# Minibinder swaps against a LiaF-like domain protein

The target was the cell wall-active antibiotics response LiaF-like C-terminal domain-containing protein from a Chloroflexota bacterium.

Target sequence: MEVDIDSMAAGWDLDLRNVNVRRLSVEGAVVDLKIQLPISAGETQVDVAAGVANVELVVPGGVSANIEIDSPLGSTQVDPNRFVETQEGFRSIRYSETGHRVDIDVEALSANVTVN

Starting binder sequence: SIAARYLREVYKDDPDLQRLIPVLFDLNDVLQEVGGDSEGFKKVEDMAAPYADLIARELGKFRAYRRANN

Folding the sequences together gives this model.
Amino acid sequence: MEVDIDSMAAGWDLDLRNVNVRRLSVEGAVVDLKIQLPISAGETQVDVAAGVANVELVVPGGVSANIEIDSPLGSTQVDPNRFVETQEGFRSIRYSETGHRVDIDVEALSANVTVN
Amino acid sequence: SIAARYLREVYKDDPDLQRLIPVLFDLNDVLQEVGGDSEGFKKVEDMAAPYADLIARELGKFRAYRRANN
């Protein structure tokens, strides 16, 4: 399943834990997005593009995440017991390419990203 | 990072971005205060509406910078 959201302002609280989603794309001038990511959907891609983005990602246990954040302004909060810093963002400590995984790309002028 | 380089190299020569940054901070502050409340998010929409075209242009410039530099 692929989902595209494009509006001037978007406020979404999505529970995808039991949804087979391959791609979610959210764009807007202001984006406020809370996502509980899929538990067993194989590979999921999430793309966010915004002027101002506030993004909360809930990564289920047993799911590998790779998170890229490109934003001149803003902050990122992650649990250091679950994620390690990479050159362009964060990745699960025990990242597995053969299990269920999520790939997240946040591109904004100002982004505040929380990863739980 | 590309974003950090963008601030160092582009911000000083972009008056539109210089004017927009305080607006981005104000929008973010209100967004954090409203905490997902639907009426509060309407306030954010109303604040952003006059700047929507400027935001789109400046985001587009940053996206183009990213493509050209990686």
């Amino acid at each position: 399943m692929e989902v595209d959201i494009d509006s001037m302002a978007a406020g979404w609280d999505l529970d995808l834990r039991n949804v087979n989603v391959r791609r979610l794309s959210v764009e807007g001038a202001v984006v406020d997005l809370k996502i509980q990511l899929p538990i067993s959907a194989g590979e999921t891609q999430v793309d966010v593009a915004a002027g101002v983005a506030n993004v909360e990602l809930v990564v289920p246990g047993g799911v590998s995440a790779n998170i890229e954040i490109d934003s001149p302004l803003g902050s990122t909060q992650v649990d250091p017991n679950r994620f390690v810093e990479t050159q362009e963002g964060f990745r699960s400590i025990r990242y597995s390419e053969t299990g269920h995984r999520v790939d997240i790309d946040v591109e904004a002028l100002s982004a505040n990203v929380t990863v739980n | 990072s590309i974003a950090a380089r963008y601030l160092r190299e582009v911000y000083k020569d972009d008056p539109d971005l210089q004017r927009l940054i305080p607006v981005l901070f104000d929008l973010n502050d209100v967004l954090q205060e409203v905490g997902g409340d639907s009426e509060g998010f309407k306030k954010v929409e109303d604040m952003a509406a006059p700047y929507a075209d400027l935001i789109a242009r400046e985001l587009g410039k940053f996206r183009a910078y990213r493509r050209a530099n990686n």

All structures and binding effects described here were predicted by computation, and none was measured.

Step 1. The swap p.Ser1Ile changed the binder's N-terminal residue, which grazed target Glu88. The modelled interface deteriorated, and the starting design remained the running best. Ile1 found no lasting partner, so its hydrophobic side chain probably stayed exposed.

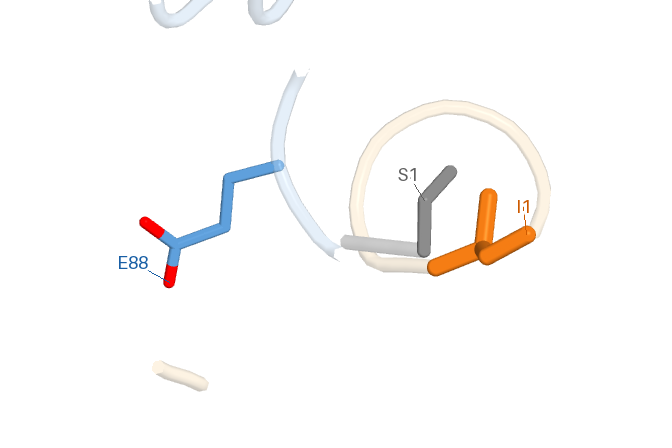
The p.Ser1Ile swap near target Glu88, with the old side chain gray, the new one orange and the target blue. The close-ups each come from a single predicted structure, whose polar contacts are dashed; the text goes by what most predictions agree on, which may be fewer bonds.

Step 2. In binder helix 3, p.Ile55Asn replaced a residue resting against target Ala29. Predicted binding weakened greatly. Asn55 still reached Ala29, but contacts along helix 2 rearranged. A polar amide probably suited this nonpolar spot poorly.

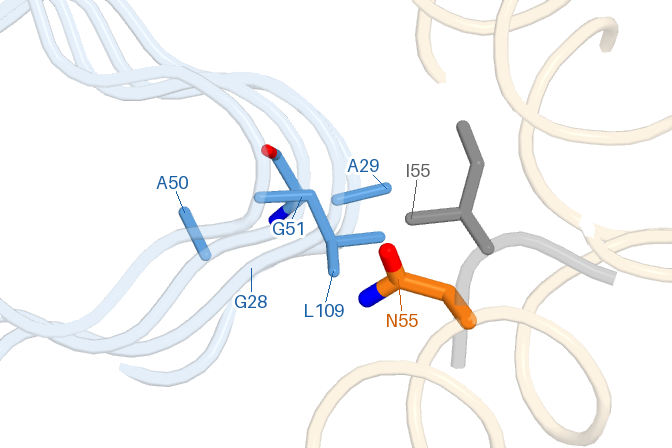
The p.Ile55Asn swap beside target Ala29 and Gly51.

Step 3. The pair p.Val44Trp/p.Glu45Lys altered helix 3 residues that touched target Val30 and Ala9, respectively. By the model, the design was far less likely to bind. Trp44 spread over target Ala10, Val30 and Asp32, and Lys45 kept Ala9, while binder Phe41 lost Val30 and Asp32. The indole may have displaced Phe41, although the charge reversal was not tested separately.

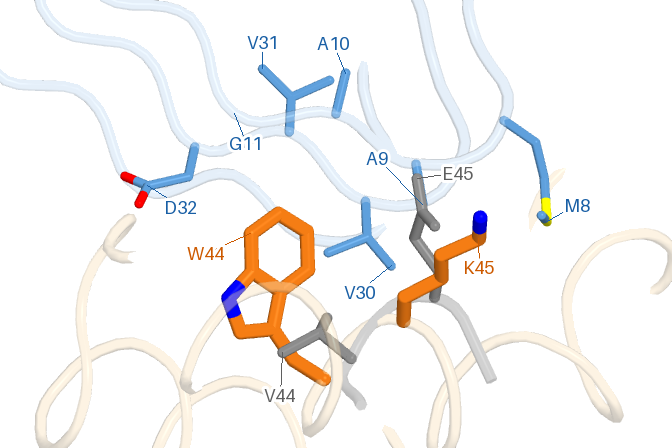
The p.Val44Trp/p.Glu45Lys swaps near target Ala9, Ala10, Val30 and Asp32.

Step 4. In p.Tyr11Leu/p.Ala52Leu, the helix 1 tyrosine had no stable target contact and the helix 3 alanine touched target Met8. The modelled interface improved, and both swaps entered the running best. Leu11 stayed off the target and Leu52 kept Met8. Binder Asn28 and the Gly36 backbone gained hydrogen bonds to target Ser110 and Asp32, respectively. Either leucine could have helped seat the helices.

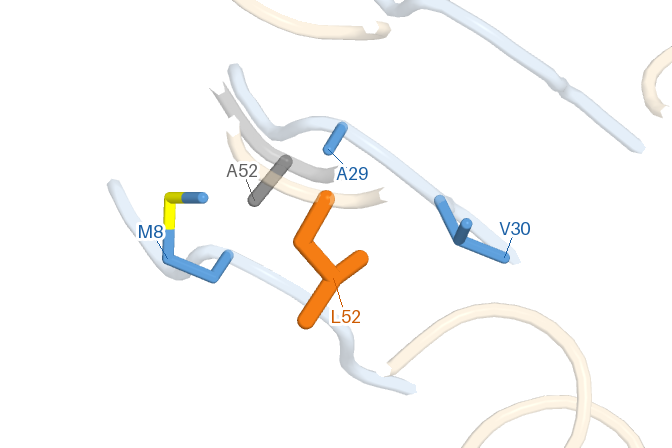
The p.Ala52Leu swap beside target Met8, Ala29 and Val30.

Step 5. The swap p.Leu59Ile reshaped a helix 3 side chain lying on target Ala50, Gly51 and Leu109. It was predicted to weaken binding and was dropped. Ile59 kept those partners and added Ala108, but binder Leu31 lost target Ala53. Branching nearer the backbone may have spoiled a close fit.

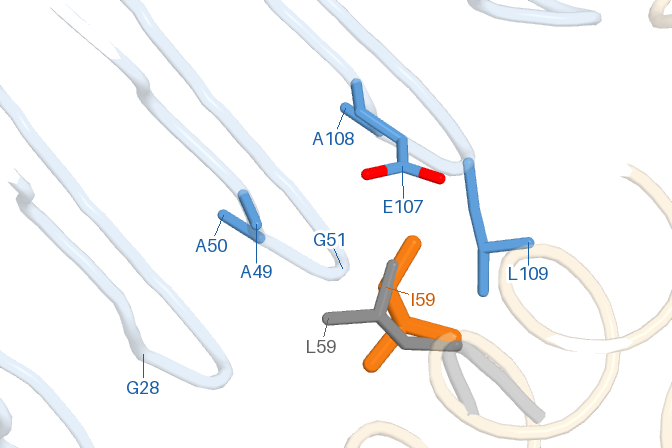
The p.Leu59Ile swap among target Ala50, Gly51, Ala108 and Leu109.

Step 6. With p.Leu24Glu/p.Leu59Asp, acids replaced a helix 2 leucine touching target Leu73 and Leu109 and the helix 3 leucine on Ala50, Gly51 and Leu109. Binding became far less likely, by the model. No reliable bound arrangement emerged from which to read contacts. Burying charges on a nonpolar surface was probably costly, though neither swap was isolated.

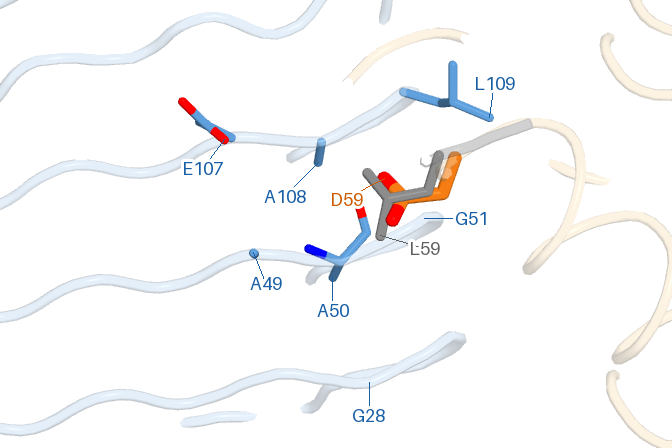
The p.Leu59Asp swap with target Ala50, Gly51 and Leu109.

Step 7. In helix 3, p.Glu58Phe replaced a glutamate that only brushed target Leu109. The modelled interface deteriorated sharply. Phe58 made similarly faint contact, while binder Leu59 lost target Gly51 and binder Leu31 gained target Val30. These small shifts did not explain so large an effect.

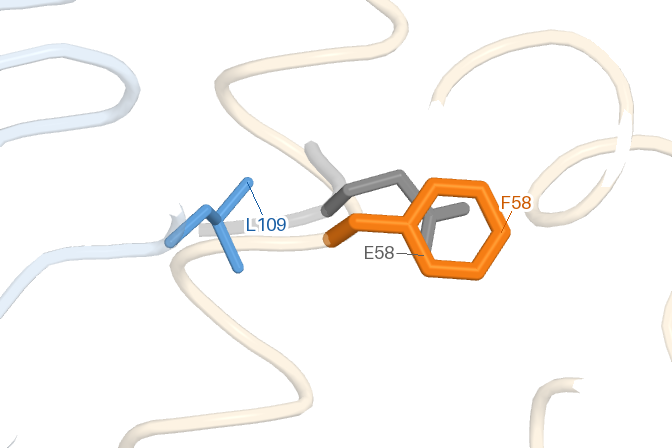
The p.Glu58Phe swap near target Leu109.

Step 8. The swap p.Val44Tyr enlarged a helix 3 residue that, in the running best, scarcely reached target Val30. Much weaker binding was predicted. Tyr44 settled against Val30, and binder Leu31 lost target Ala53. Together with step 3, this suggested too little room for an aromatic ring.

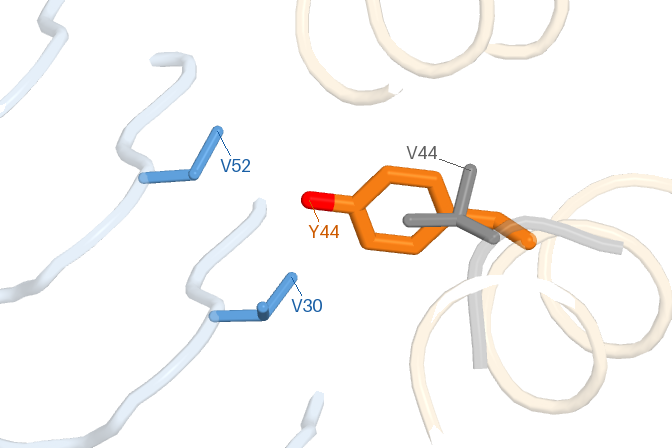
The p.Val44Tyr swap beside target Val30 and Val52.

Step 9. One helical turn along, p.Ala48Ile changed another binder residue at the edge of target Val30. The model made this design far less likely to bind. Ile48 contacted target Ala29 and Val30, but binder Leu24 lost target Leu73, and binder Leu31 lost target Ala53 and Asn54. The added bulk may have shifted helix 2 out of place.

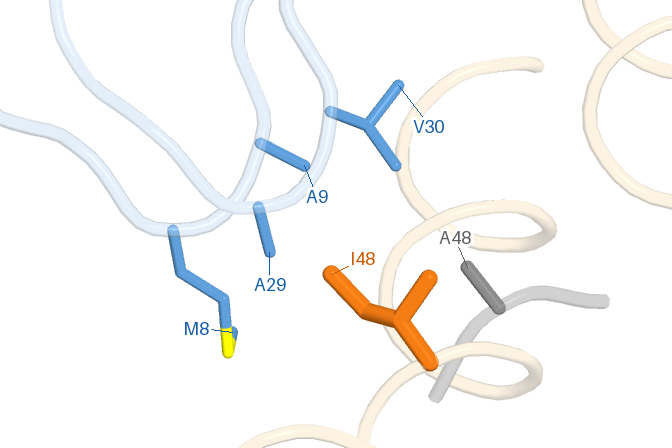
The p.Ala48Ile swap near target Ala29 and Val30.

Step 10. The swap p.Arg63Asp reversed the charge of a helix 3 residue that formed salt bridges with target Glu27 and Glu107 and touched Ala49. Predicted binding weakened. Both bridges disappeared, and Asp63 sat close to Glu107, where the like charges probably repelled each other.

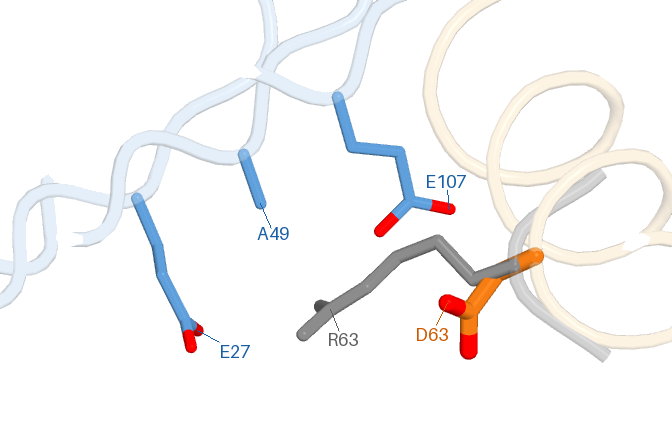
The p.Arg63Asp swap with target Glu27, Ala49 and Glu107.

Step 11. In helix 3, p.Leu52Trp/p.Arg66Asn replaced the leucine on target Met8 and an arginine salt-bridged to target Asp70, Asp105 and Glu107. The modelled interface was about as favorable as before, and neither swap was kept. Trp52 added target Ala29, while Asn66 touched Asp70 and hydrogen-bonded to Glu107. The new contacts may have offset the lost bridges, or both swaps may have mattered little.

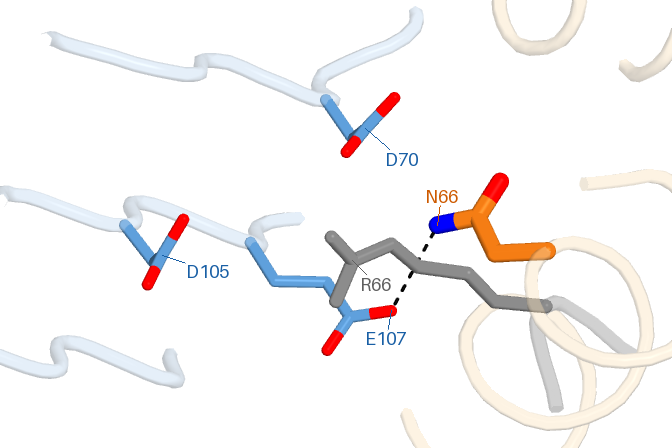
The p.Arg66Asn swap facing target Asp70, Asp105 and Glu107.

Step 12. The single swap p.Arg66Pro removed the same arginine from target Asp70, Asp105 and Glu107. The design was less likely to bind, by the model. Pro66 had no stable target contact, although binder Arg67 took over bridges to Asp70 and Glu107. That substitute may have been incomplete, and proline may also have distorted the helix end.

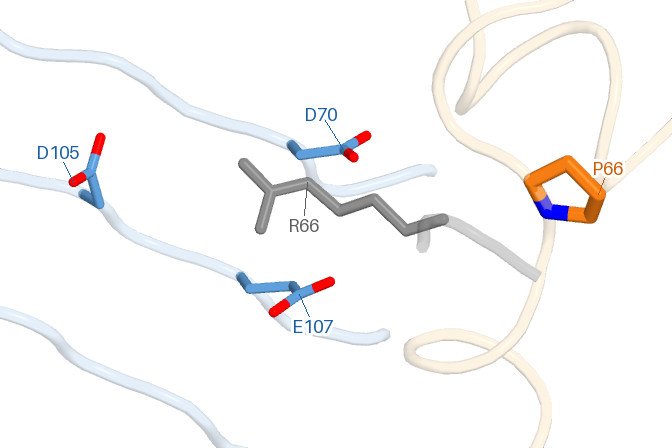
The p.Arg66Pro swap near target Asp70, Asp105 and Glu107.

Step 13. With p.Ile55Val, the helix 3 side chain on target Ala29 and Gly51 became one carbon smaller. The modelled interface deteriorated. Val55 kept both partners, but hydrogen bonds from binder Gln32 to target Asn112 and from binder Gly36 to target Asp32 were lost. As in step 2, the site seemed to prefer isoleucine's full nonpolar volume.

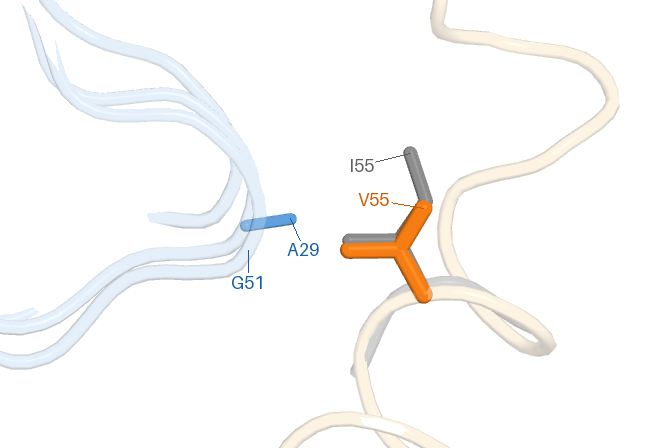
The p.Ile55Val swap beside target Ala29 and Gly51.

Step 14. The swap p.Leu59Trp put an indole where the binder's leucine met target Ala50, Gly51 and Leu109. It was predicted to weaken binding severely. Trp59 additionally reached target Ala49, Glu107 and Ala108, but binder Leu24 and Phe25 left target Leu73, and binder Asn28 lost its hydrogen bond to target Asn112. The ring probably wedged helix 2 out of position.

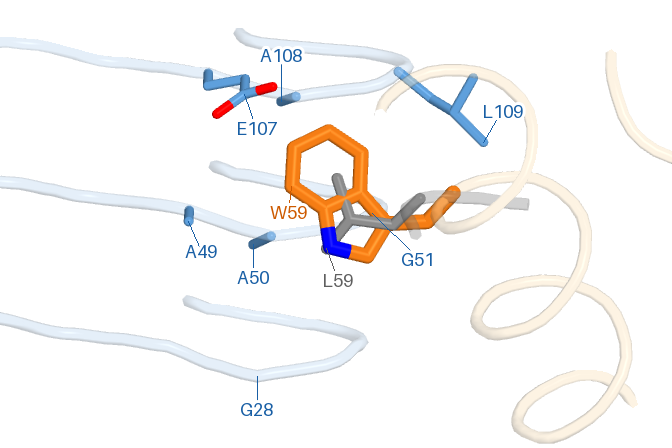
The p.Leu59Trp swap among target Ala49, Ala50, Gly51 and Leu109.

Step 15. The pair p.Leu59Trp/p.Arg63Lys repeated that swap and also replaced the arginine bridging target Glu27 and Glu107. The modelled interface deteriorated greatly against the running best. Trp59 spread as before, binder Leu24 again lost target Leu73, and Lys63 bridged only Glu27. Given step 14, tryptophan alone could have accounted for the result.

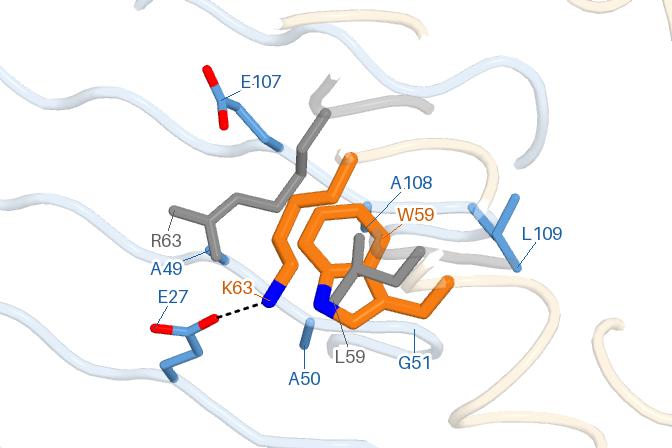
The p.Leu59Trp/p.Arg63Lys swaps with target Glu27, Ala50, Glu107 and Leu109.

Step 16. In helix 2, p.Phe25Ile replaced a ring lying against target Leu73. The swap was predicted to strengthen binding and joined the running best. Ile25 only skimmed Leu73, while binder Asn28 gained packing against target Ser110. A smaller side chain may have let the helix settle, though the contacts gave little evidence.

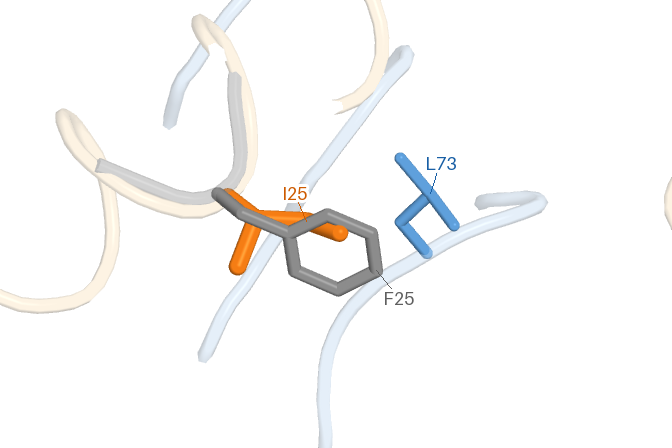
The p.Phe25Ile swap beside target Leu73.

Step 17. In helix 1, p.Ala3Gly removed a methyl group from a residue touching target Ser71 and Pro72. By the model, the design was more likely to bind, and it became the running best. The Gly3 backbone hydrogen-bonded to target Asp70, and binder Leu7 and Leu24 gained target Leu73 and Val52, respectively. Packing against target Met8 passed from binder Leu52 to Ala56. Glycine probably allowed a closer backbone approach.

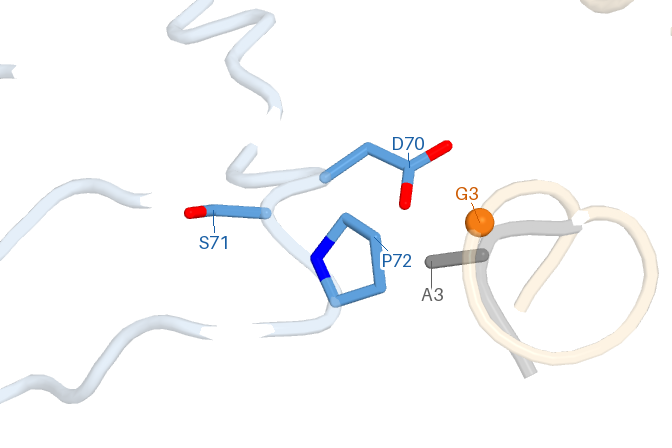
The p.Ala3Gly swap near target Asp70, Ser71 and Pro72.

Step 18. The pair p.Ile2His/p.Leu52Trp changed a helix 1 residue grazing target Asp70 and a helix 3 residue loosely bordering target Met8, Ala9, Ala29 and Val30. Predicted binding weakened, and the pair was dropped. His2 hydrogen-bonded to Asp70 and Trp52 lay on Met8, Ala29 and Val30. However, binder Leu7, Asn28 and Leu31 lost contacts with target Leu73, the Ser110 backbone and Val52, respectively. Those losses may have outweighed the gains, but neither swap could be singled out.

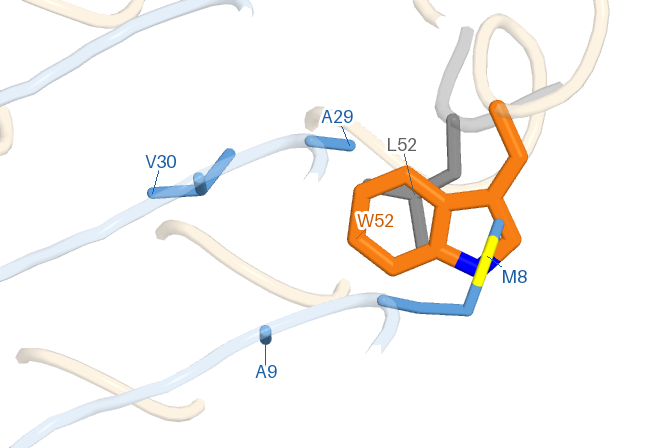
The p.Leu52Trp swap among target Met8, Ala9, Ala29 and Val30.

The overall best came from step 17 and carried p.Ala3Gly/p.Tyr11Leu/p.Phe25Ile/p.Ala52Leu. Its interface was modelled with confidence and was greatly improved over the start.

Final binder sequence: SIGARYLREVLKDDPDLQRLIPVLIDLNDVLQEVGGDSEGFKKVEDMAAPYLDLIARELGKFRAYRRANN

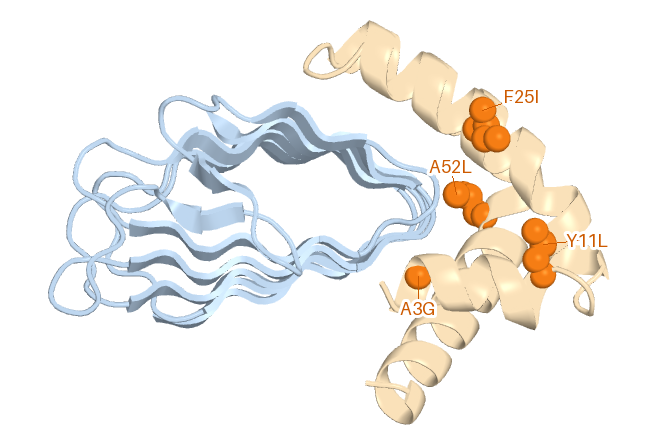
The final complex, with the target pale blue, the binder pale orange and side chains differing from the start as orange spheres.

The predictions favored a binder that covered the target's nonpolar patches with closely fitted hydrophobic side chains. Binder Leu7, Ile21, Leu24, Leu27, Leu31 and Phe62 covered the region around target Val52, Pro72, Leu73 and Leu109, while binder Phe41 lay over target Ala9, Ala10 and Val30. Near target Ala29, Ala50 and Gly51, binder Ile55 and Leu59 outperformed every replacement tried.

Around this core, the favored design placed Arg63 and Arg66 against the target's acidic Glu27, Asp70 and Glu107, with clearer evidence for positive charge at position 63. Binder Asn28, Gln32 and the backbones of Gly3 and Gly36 supplied hydrogen bonds. The predictions also preferred glycine at binder position 3, isoleucine at 25 and the leucine pair at 11 and 52. They disfavored polar or charged residues in the core, extra bulk at 44, 48 or 59, phenylalanine at 58, aspartate at 63 and proline at 66. Larger side chains often gained local contacts while costing others across the modelled interface.